# Protein-L-isoaspartate O-methyltransferase and a 67-residue minibinder

The target is protein-L-isoaspartate O-methyltransferase from Sphingomonadales.

Target: MSEVNFAEARRAMVTSQLRTSDVNDSAVVAAMLHLAREEFLPQNLRGGAYIDRPLPLGNGRAINPPLATGRILEEAQIVAGEKVLLAGDATGYTAALLDILGANVTVVDGNARPDTVPASVNWVQGKAGEGHAAGAPYDVIVIDGAVDALPDALLAQLAEGGRVVTGLNDRGVVRLVTGRKVADSIGFLRVIDMDMVPAAGFEAKAAEFSF

Starting binder: MRTEDEELAEDSIELAKRLARRMRANGGSDKAASEALRKFLESVLEFAREYAPDDDDIEALEAAYNN

Structure prediction before any mutation:
Amino acid sequence: MSEVNFAEARRAMVTSQLRTSDVNDSAVVAAMLHLAREEFLPQNLRGGAYIDRPLPLGNGRAINPPLATGRILEEAQIVAGEKVLLAGDATGYTAALLDILGANVTVVDGNARPDTVPASVNWVQGKAGEGHAAGAPYDVIVIDGAVDALPDALLAQLAEGGRVVTGLNDRGVVRLVTGRKVADSIGFLRVIDMDMVPAAGFEAKAAEFSF
Amino acid sequence: MRTEDEELAEDSIELAKRLARRMRANGGSDKAASEALRKFLESVLEFAREYAPDDDDIEALEAAYNN
Repeated sequence: MSEVNFAEARRAMVTSQLRTSDVNDSAVVAAMLHLAREEFLPQNLRGGAYIDRPLPLGNGRAINPPLATGRILEEAQIVAGEKVLLAGDATGYTAALLDILGANVTVVDGNARPDTVPASVNWVQGKAGEGHAAGAPYDVIVIDGAVDALPDALLAQLAEGGRVVTGLNDRGVVRLVTGRKVADSIGFLRVIDMDMVPAAGFEAKAAEFSF
Repeated sequence: MRTEDEELAEDSIELAKRLARRMRANGGSDKAASEALRKFLESVLEFAREYAPDDDDIEALEAAYNN
């Protein structure tokens, strides 16, 4: 068959992208090995589902390459039962992965819930950077993409001792970072430099150009 | 000694069993979500039949799926 073999491509993504690049949590690897990422994409984009690069979605948004999502989930260290806020999700793929990992998932995104997202996920249509205060506090906040800064609303909604995993864009250098909330503030530990797409549903910071 | 694939099959089975139970408990009938999850379970079964070290794990997953 000359069709794309998505199962083969998915297994190759695990062996050639995830395991070679420090995604070693077996639950994360298992979730990504078996969840059909292509089902979360528009039909015309499915051929690129497992390529190790950002995938533009054609609506001004993009989805991270599989490795970036895998590294974010690796750093998140989800324990089943934890309350997780996913701030932004352009496709529902990361929401479904978090649900499979056993999190109590709340998603905030400007778009309606995708049909592929499990019913157990609490999908809230709203501004990603505003979070969802009614569900706060959250044990973990995940942003599967890069932001210029963590919005104050998300910090406020994070439980004391809770953690954030996100890409952080500092003057064009994107880093995967993690942080814990202590005494109403957060300090970020830089994990690695890693390109990521702009996080879905976040406004970019205003340019420094002022006249 | 367990290989990486055998370990992965065991973890895959555990995720799939938990997912199947949640699907029944929630009563979800969304066709697209059900199809994506069904594909997940089928992928796990296929992988487990090839790599799981113990057929009992495969039987447990099949029982959880059918129950």

Every structure and every effect on binding described here is computed by a prediction model; none has been measured in a laboratory.

## Helix 1 and the start of helix 2

Q: Take the starting binder as the template. Would the D11S, R22V, N26D, F47I variant bind the target better or worse?

A: Far worse than the template, by prediction, so the template stays. In helix 1, D11 hydrogen-bonds to the target's S26, while S11 only packs against it. R22 forms a salt bridge with the target's D99; V22 just grazes A80 and G102. In helix 2, F47 covers L33 and H34, but I47 makes only light contact with H34. N26, in the loop, has little to lose. The pose also shifts, and L8 leaves V29 and A30. Losing the charge at position 22 probably hurts, though four swaps share the result.

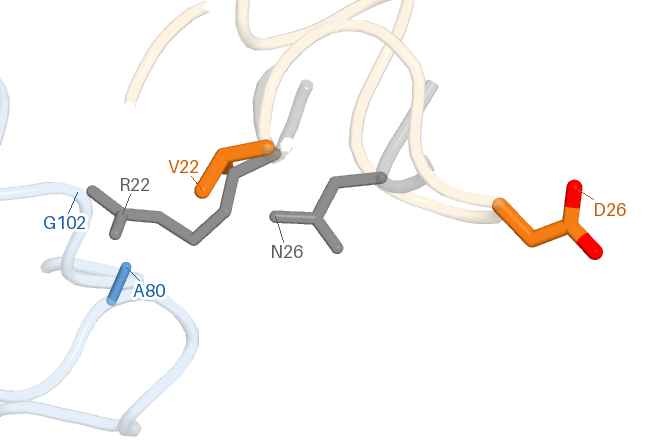
Close-up of R22V and N26D near target residues A80 and G102, with the old side chains gray, the new ones orange and the target's residues blue. In every panel, a dashed line is a polar contact in that particular model; the description keeps to bonds found in a majority of the models.

Q: Could you kindly advise me whether A33V weakens or strengthens the predicted grip of this binder on the target?

A: It weakens it greatly, and the template stays. A33 sits early in helix 2, where its backbone hydrogen-bonds with the backbone of the target's D115 and its small side chain rests on T116. With V33 the model finds no pose it trusts, so there are no new contacts to read. A likely reason is size: a bulkier, branched side chain may not fit so close to the target.

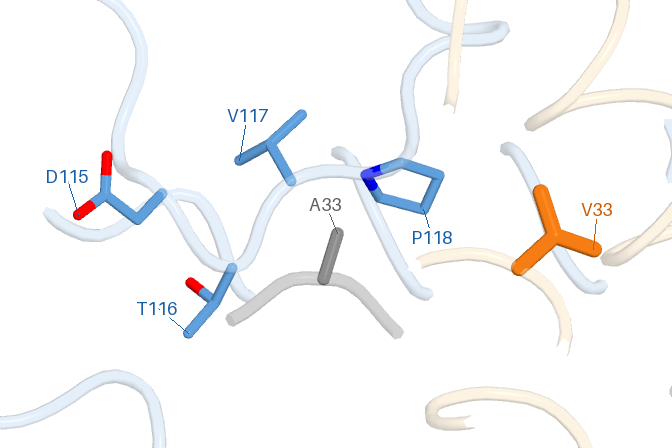
Close-up of A33V, with the variant laid onto the earlier design's pose, near target residues D115, T116, V117 and P118.

Q: Up, down, or flat: predicted binding after L8F, D11E and R22N, all in helix 1?

A: Sharply down; the template is unchanged. L8 touches the target's V29, A30 and L33, whereas F8 keeps only V29. E11 holds the hydrogen bond to S26 and adds contact with A27, so that position looks well served. N22 has no charge to pair with D99 and only brushes it and S120. The pose shifts too, and A33 loses its backbone bond with D115. The larger F8 may fit the L8 site poorly, but the three effects can't be separated.

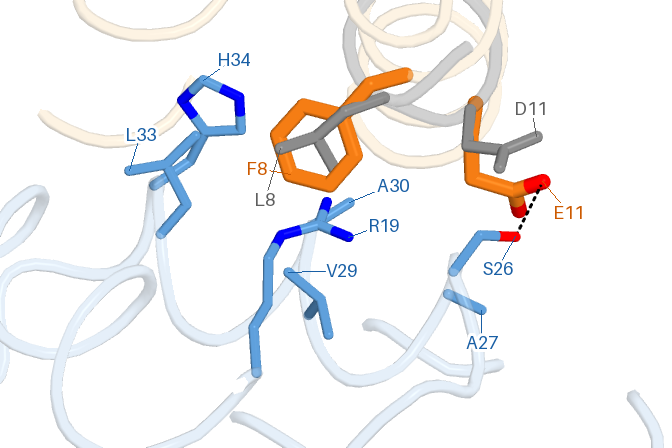
Close-up of L8F and D11E near target residues R19, S26, A27, V29, A30, L33 and H34.

Q: I am working through a panel of designs and would really appreciate your view: do D11S, S12W, A32I and A33T make the binder stick better to the target?

A: No, the prediction is much worse binding, and the template is kept. S12 hydrogen-bonds to the target's H34, D11 does the same with S26, and A32 packs against D115 beside A33. The model offers no reliable pose for the variant, so the fate of these contacts is unknown. Three of the swaps add bulk where the template has small side chains, which may keep the surfaces apart.

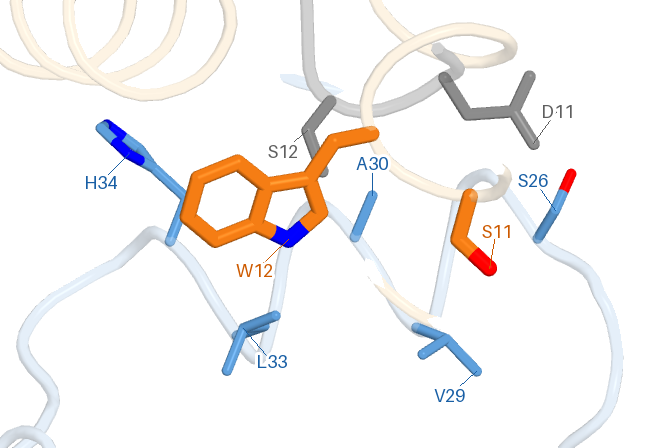
Close-up of S12W and D11S near target residues S26, V29, A30, L33 and H34.

## The middle of helix 2 and the far end of helix 1

Q: Would the A36V variant bind the target better or worse than the template?

A: Better, by prediction, and it becomes the new template. A36 faces the target from helix 2 but only skims T116. V36 packs on the target's E39, F40 and T116. Elsewhere, the binder's E4 gains a salt bridge with R19, while the binder's K39 loses its packing on the target's E39. As this is a single swap, the gain belongs to it, probably because the larger apolar side chain fills space that alanine leaves open.

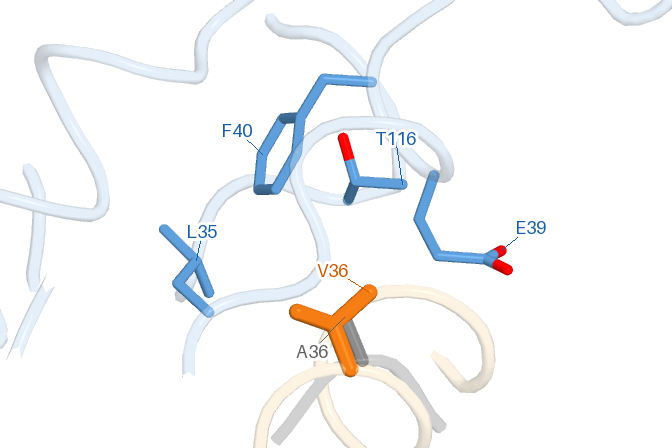
Close-up of A36V near target residues L35, E39, F40 and T116.

Q: Could you kindly advise me whether R18Q, D30E and A33I weaken or strengthen the predicted grip on the target?

A: They weaken it greatly, and the V36 template stays. Near the end of helix 1, R18 makes light contact with A80, I100, L101 and G102, and Q18 keeps most of that. E30, in the loop, loses a slight touch on D115. I33 loses both the backbone bond to D115 and the packing on T116. The pose shifts, and S12 loses its bond to H34. The bulk of I33 is a plausible cause, since A33V alone also fares far worse.

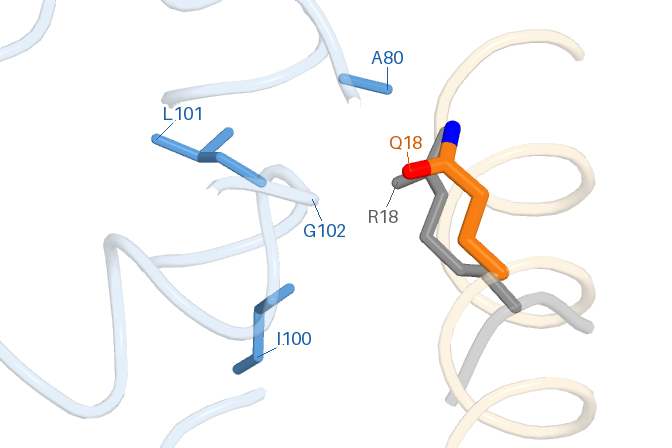
Close-up of R18Q near target residues A80, I100, L101 and G102.

## The two helices around H34

Q: Up, down, or flat: predicted binding after S12M, R22N and V44L?

A: Far down; no change of template. In the template, S12 from helix 1 hydrogen-bonds to the target's H34, V44 from helix 2 packs on the same residue, and R22 pairs with D99. The variant has no trustworthy pose, so its contacts can't be compared. Two of the swaps remove polar or charged groups that have partners: M12 can't hydrogen-bond through its side chain as serine does, and N22 carries no charge. That may explain the drop.

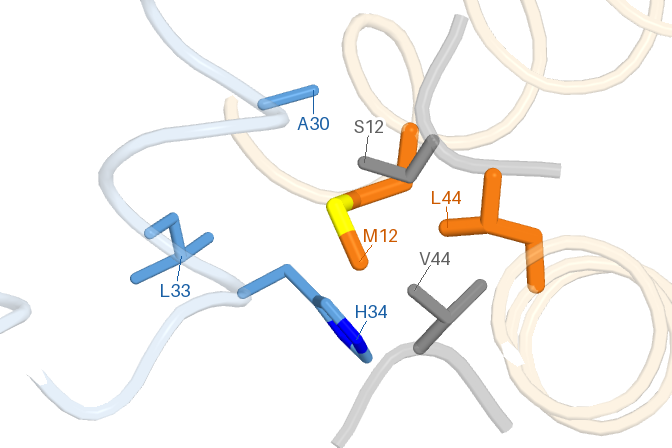
Close-up of S12M and V44L near target residues A30, L33 and H34.

Q: I would really appreciate your view on another design: does V44L, on its own, make the binder stick better to the target?

A: No, it is predicted to make binding worse, though not drastically, and the template stays. L44 still packs on H34, so the local contact survives. The change lies elsewhere: the pose shifts, E4 and D5 lose their salt bridges with the target's R19, and L8 leaves V29. E7 picks up R19 and E4 now touches T15. Perhaps the extra size of leucine nudges the helix out of place.

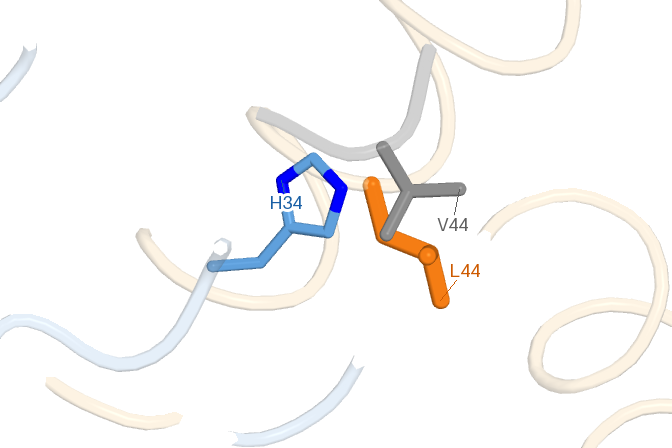
Close-up of V44L near target residue H34.

Q: Would the D5E, S12P, V44T variant bind the target better or worse than the template?

A: Far worse, by prediction, so the template holds. D5, near the start of helix 1, forms salt bridges with the target's R11 and R19, while S12 and V44 both meet H34. No dependable pose emerges for the variant. D5E keeps the charge, so it is a less obvious suspect than S12P: proline generally disrupts the middle of a helix. That remains an inference, as the swaps are not tested apart.

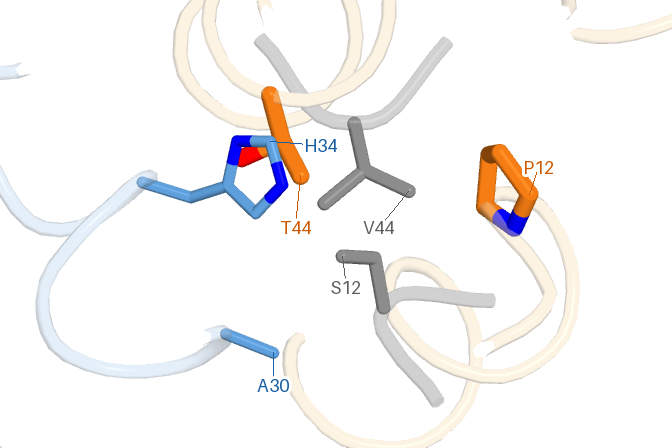
Close-up of S12P and V44T, with the variant laid onto the earlier design's pose, near target residues A30 and H34.

Q: Could you kindly advise me whether D11H, A33K and F47V weaken or strengthen the predicted grip on the target?

A: Neither; the grip is essentially unchanged, and the template is retained. H11 gives up the hydrogen bond to S26 but packs on S26 and V29. K33 has no lasting contact, so the backbone bond to D115 is gone. V47 keeps H34 and loses L33. The pose shifts, with E7 reaching R19 as D5 lets go. The contacts don't explain why so many losses cost so little.

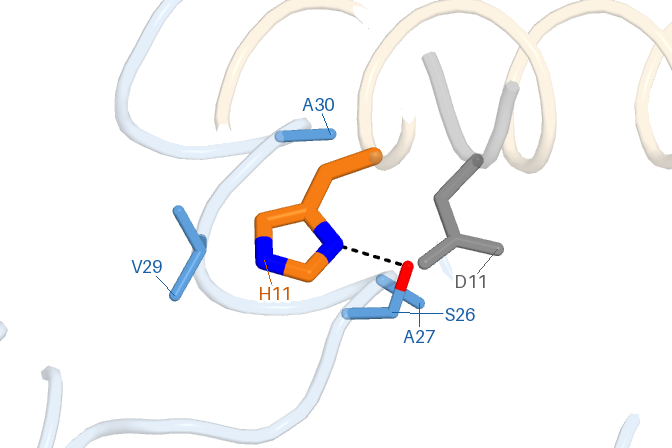
Close-up of D11H near target residues S26, A27, V29 and A30.

## The loop between helices 1 and 2

Q: Up, down, or flat: predicted binding after M1H, I13L and S29Q?

A: Up, and this variant is the new template. Positions 1 and 13 have no steady contact with the target before or after. S29, in the loop, hydrogen-bonds to the backbone of the target's A119. Q29 keeps that bond and also packs on P118 and A119, while its neighbor D30 now packs on D115. The longer polar side chain at 29 is the likeliest source of the gain, but it isn't tested alone.

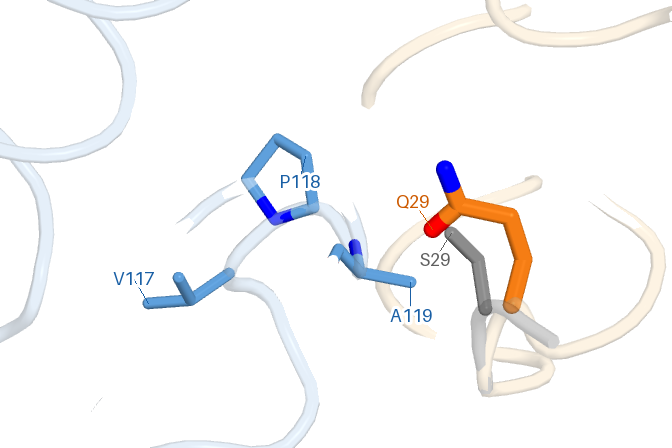
Close-up of S29Q near target residues V117, P118 and A119.

Q: Here is another from the panel, and I would value your view: do Q29L, D30R, V36W and F47L make the binder stick better to the target?

A: No, binding is predicted to be much worse, and the template stays. L29 and R30 both lose their footing on the target, and L47 keeps H34 but not L33. W36 looks productive: it packs on L35, I100, T116 and P118 and hydrogen-bonds to the backbone of T116. Even so, L8 leaves V29 and A30, and D11 loses S26. The large tryptophan may gain its contacts at the expense of helix 1, though the loop swaps could be to blame instead.

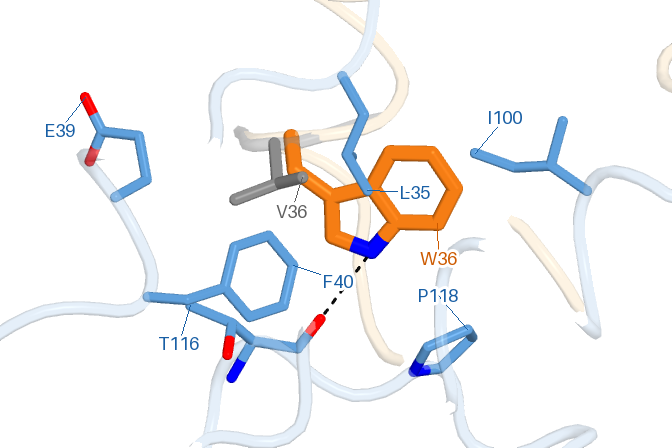
Close-up of V36W near target residues L35, E39, F40, I100, T116 and P118.

Q: Would the D30L variant bind the target better or worse than the template?

A: Far worse, by prediction; the template is unchanged. D30 packs on the target's D115 despite the like charges. L30 has no steady contact, the pose shifts, Q29 loses its bond to the backbone of A119, and L8 leaves V29 and A30. This swap acts alone, so the loss is its own. An apolar side chain probably suits this polar spot badly.

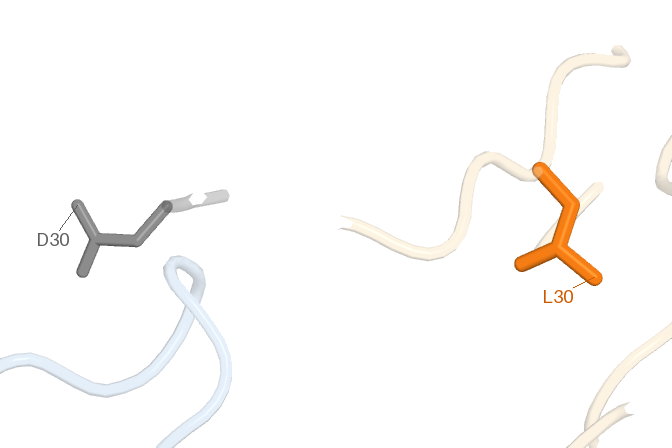
Close-up of D30L, with the old binder laid onto the new pose and no target residue close enough to be drawn.

## The rims of the helices

Q: Could you kindly advise me whether E35R weakens or strengthens the predicted grip on the target?

A: Neither; it stays about the same, and so does the template. E35, in helix 2, has no steady contact. R35 forms a salt bridge with the target's E39, and F47 and Y51 newly reach the target's R11. The binder's K39 already pairs with that same E39, so a second positive charge may add little.

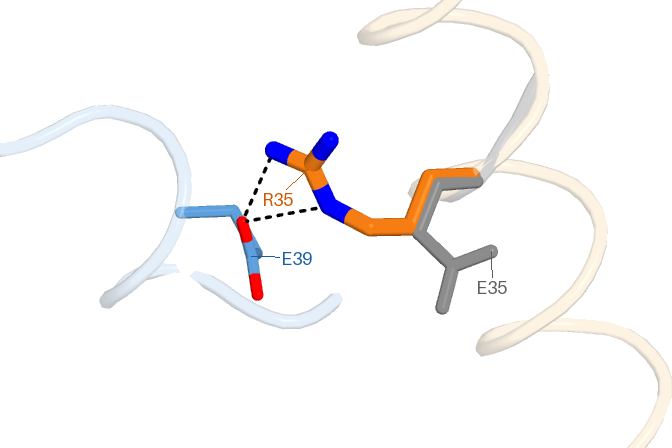
Close-up of E35R near target residue E39.

Q: Up, down, or flat: predicted binding after L8K, D11T and E46H?

A: Steeply down, with no new template. K8 loses everything L8 holds: V29, A30 and L33. T11 loses S26, and position 46 has no steady contact either way. The loop also loosens, with Q29 leaving A119 and D30 leaving D115. A charged lysine is probably a poor replacement for leucine at this apolar patch.

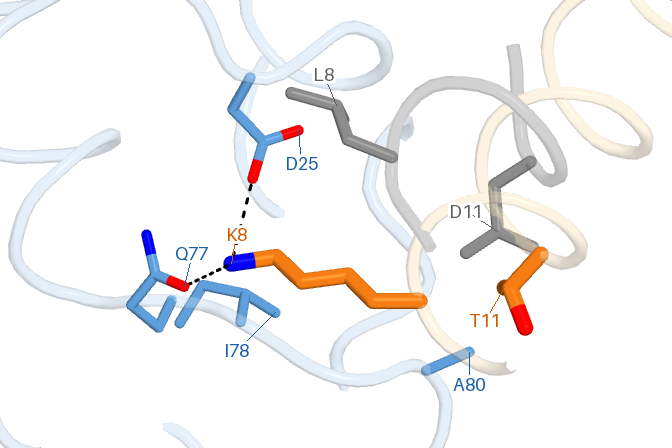
Close-up of L8K and D11T, with the old binder laid onto the new pose, near target residues D25, Q77, I78 and A80.

Q: One more for your view, please: do D5R, L8F and R18Q make the binder stick better to the target?

A: No, they are predicted to make binding much worse, and the template remains. Position 5 has no steady contact in this template, nor does R5. F8 packs on R19 and V29 but gives up A30 and L33. R18 hydrogen-bonds to the backbone of L101, and the shorter, uncharged Q18 doesn't. Q29 loses its bond to A119 as well. The damage can't be assigned to one swap.

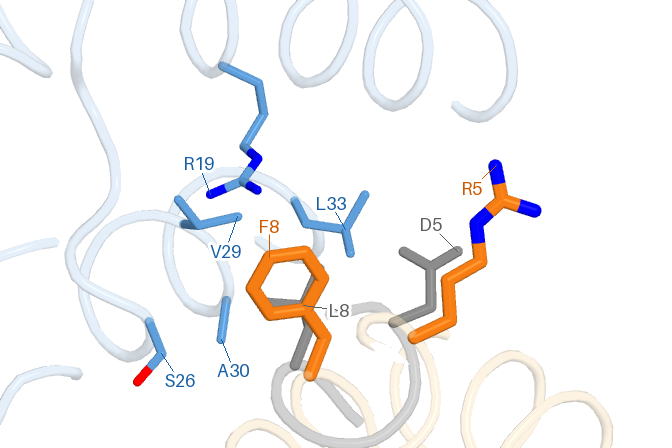
Close-up of L8F and D5R near target residues R19, S26, V29, A30 and L33.

## Both helices and the loop together

Q: Would the D11T, R22K, D30T, L61V variant bind the target better or worse than the template?

A: Better, by prediction, and it becomes the template. T11 keeps the hydrogen bond to S26 and adds packing on A27. K22 preserves both the salt bridge with D99 and the bond to its backbone. T30 replaces an acid facing D115 with a hydrogen bond to that residue's backbone. Position 61, in helix 3, has no steady contact. Removing the like-charge pair at position 30 may help, but the four swaps are not separated.

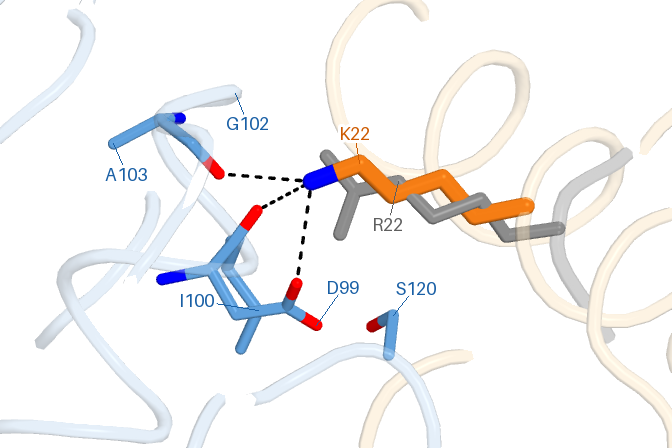
Close-up of R22K near target residues D99, I100, G102, A103 and S120.

Q: Could you kindly advise me whether L8V, F40Y, V44Q and E50D weaken or strengthen the predicted grip on the target?

A: They weaken it greatly, and the template stands. V8 keeps V29 and A30 but misses L33. Y40 holds the same neighbors as F40, and Q44 still packs on H34. D50 loses E50's salt bridge with the target's R11, and E4 loses R19. Shorter side chains at 8 and 50 may no longer reach, though no single swap can be blamed.

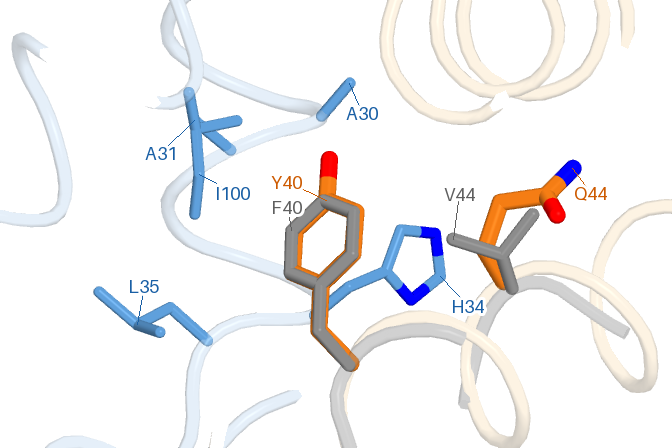
Close-up of F40Y and V44Q near target residues A30, A31, H34, L35 and I100.

## The best design

The overall best is the D11T, R22K, D30T, L61V variant, which also carries A36V, M1H, I13L and S29Q. It is predicted to bind far better than the starting binder.

Best design: HRTEDEELAETSLELAKRLARKMRANGGQTKAASEVLRKFLESVLEFAREYAPDDDDIEAVEAAYNN

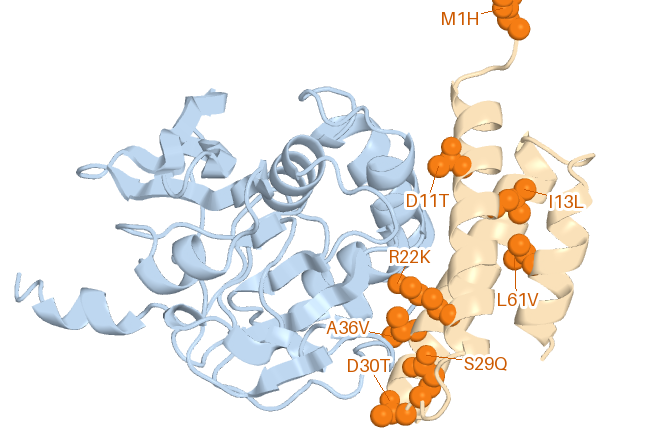
The whole final complex, with the target pale blue, the binder pale orange, and the side chains that differ from the start shown as orange spheres.

## What this target wants from a binder

The predictions favor two helices that close around the target's A30, L33 and H34, joined by a polar loop at D115 and A119.

On helix 1, they favor leucine at 8, against V29, A30 and L33; F, K and V all appear in variants that fare far worse, always with other swaps. Serine at 12 suits H34, and W, M and P there come with large losses, also in combinations. Position 22 favors a positive charge opposite D99: K appears in an improved design, V and N only in poor ones. Position 11 is more forgiving, and T appears in both good and bad company.

On helix 2, position 33 favors alanine. V alone is very costly, yet K is tolerated in one combination, so bulk is not always fatal. Position 36 favors a mid-sized apolar side chain, with V a clear gain on its own. Position 44 favors V over L. F40 and F47 supply apolar contact around H34, but their swaps are never tested alone.

In the loop, the predictions favor polar side chains: Q at 29 and T at 30. Leucine at 30 is the clearest thing to avoid. New contacts alone are a weak guide, as E35R and V36W show; what matters is whether the rest of the interface stays in place.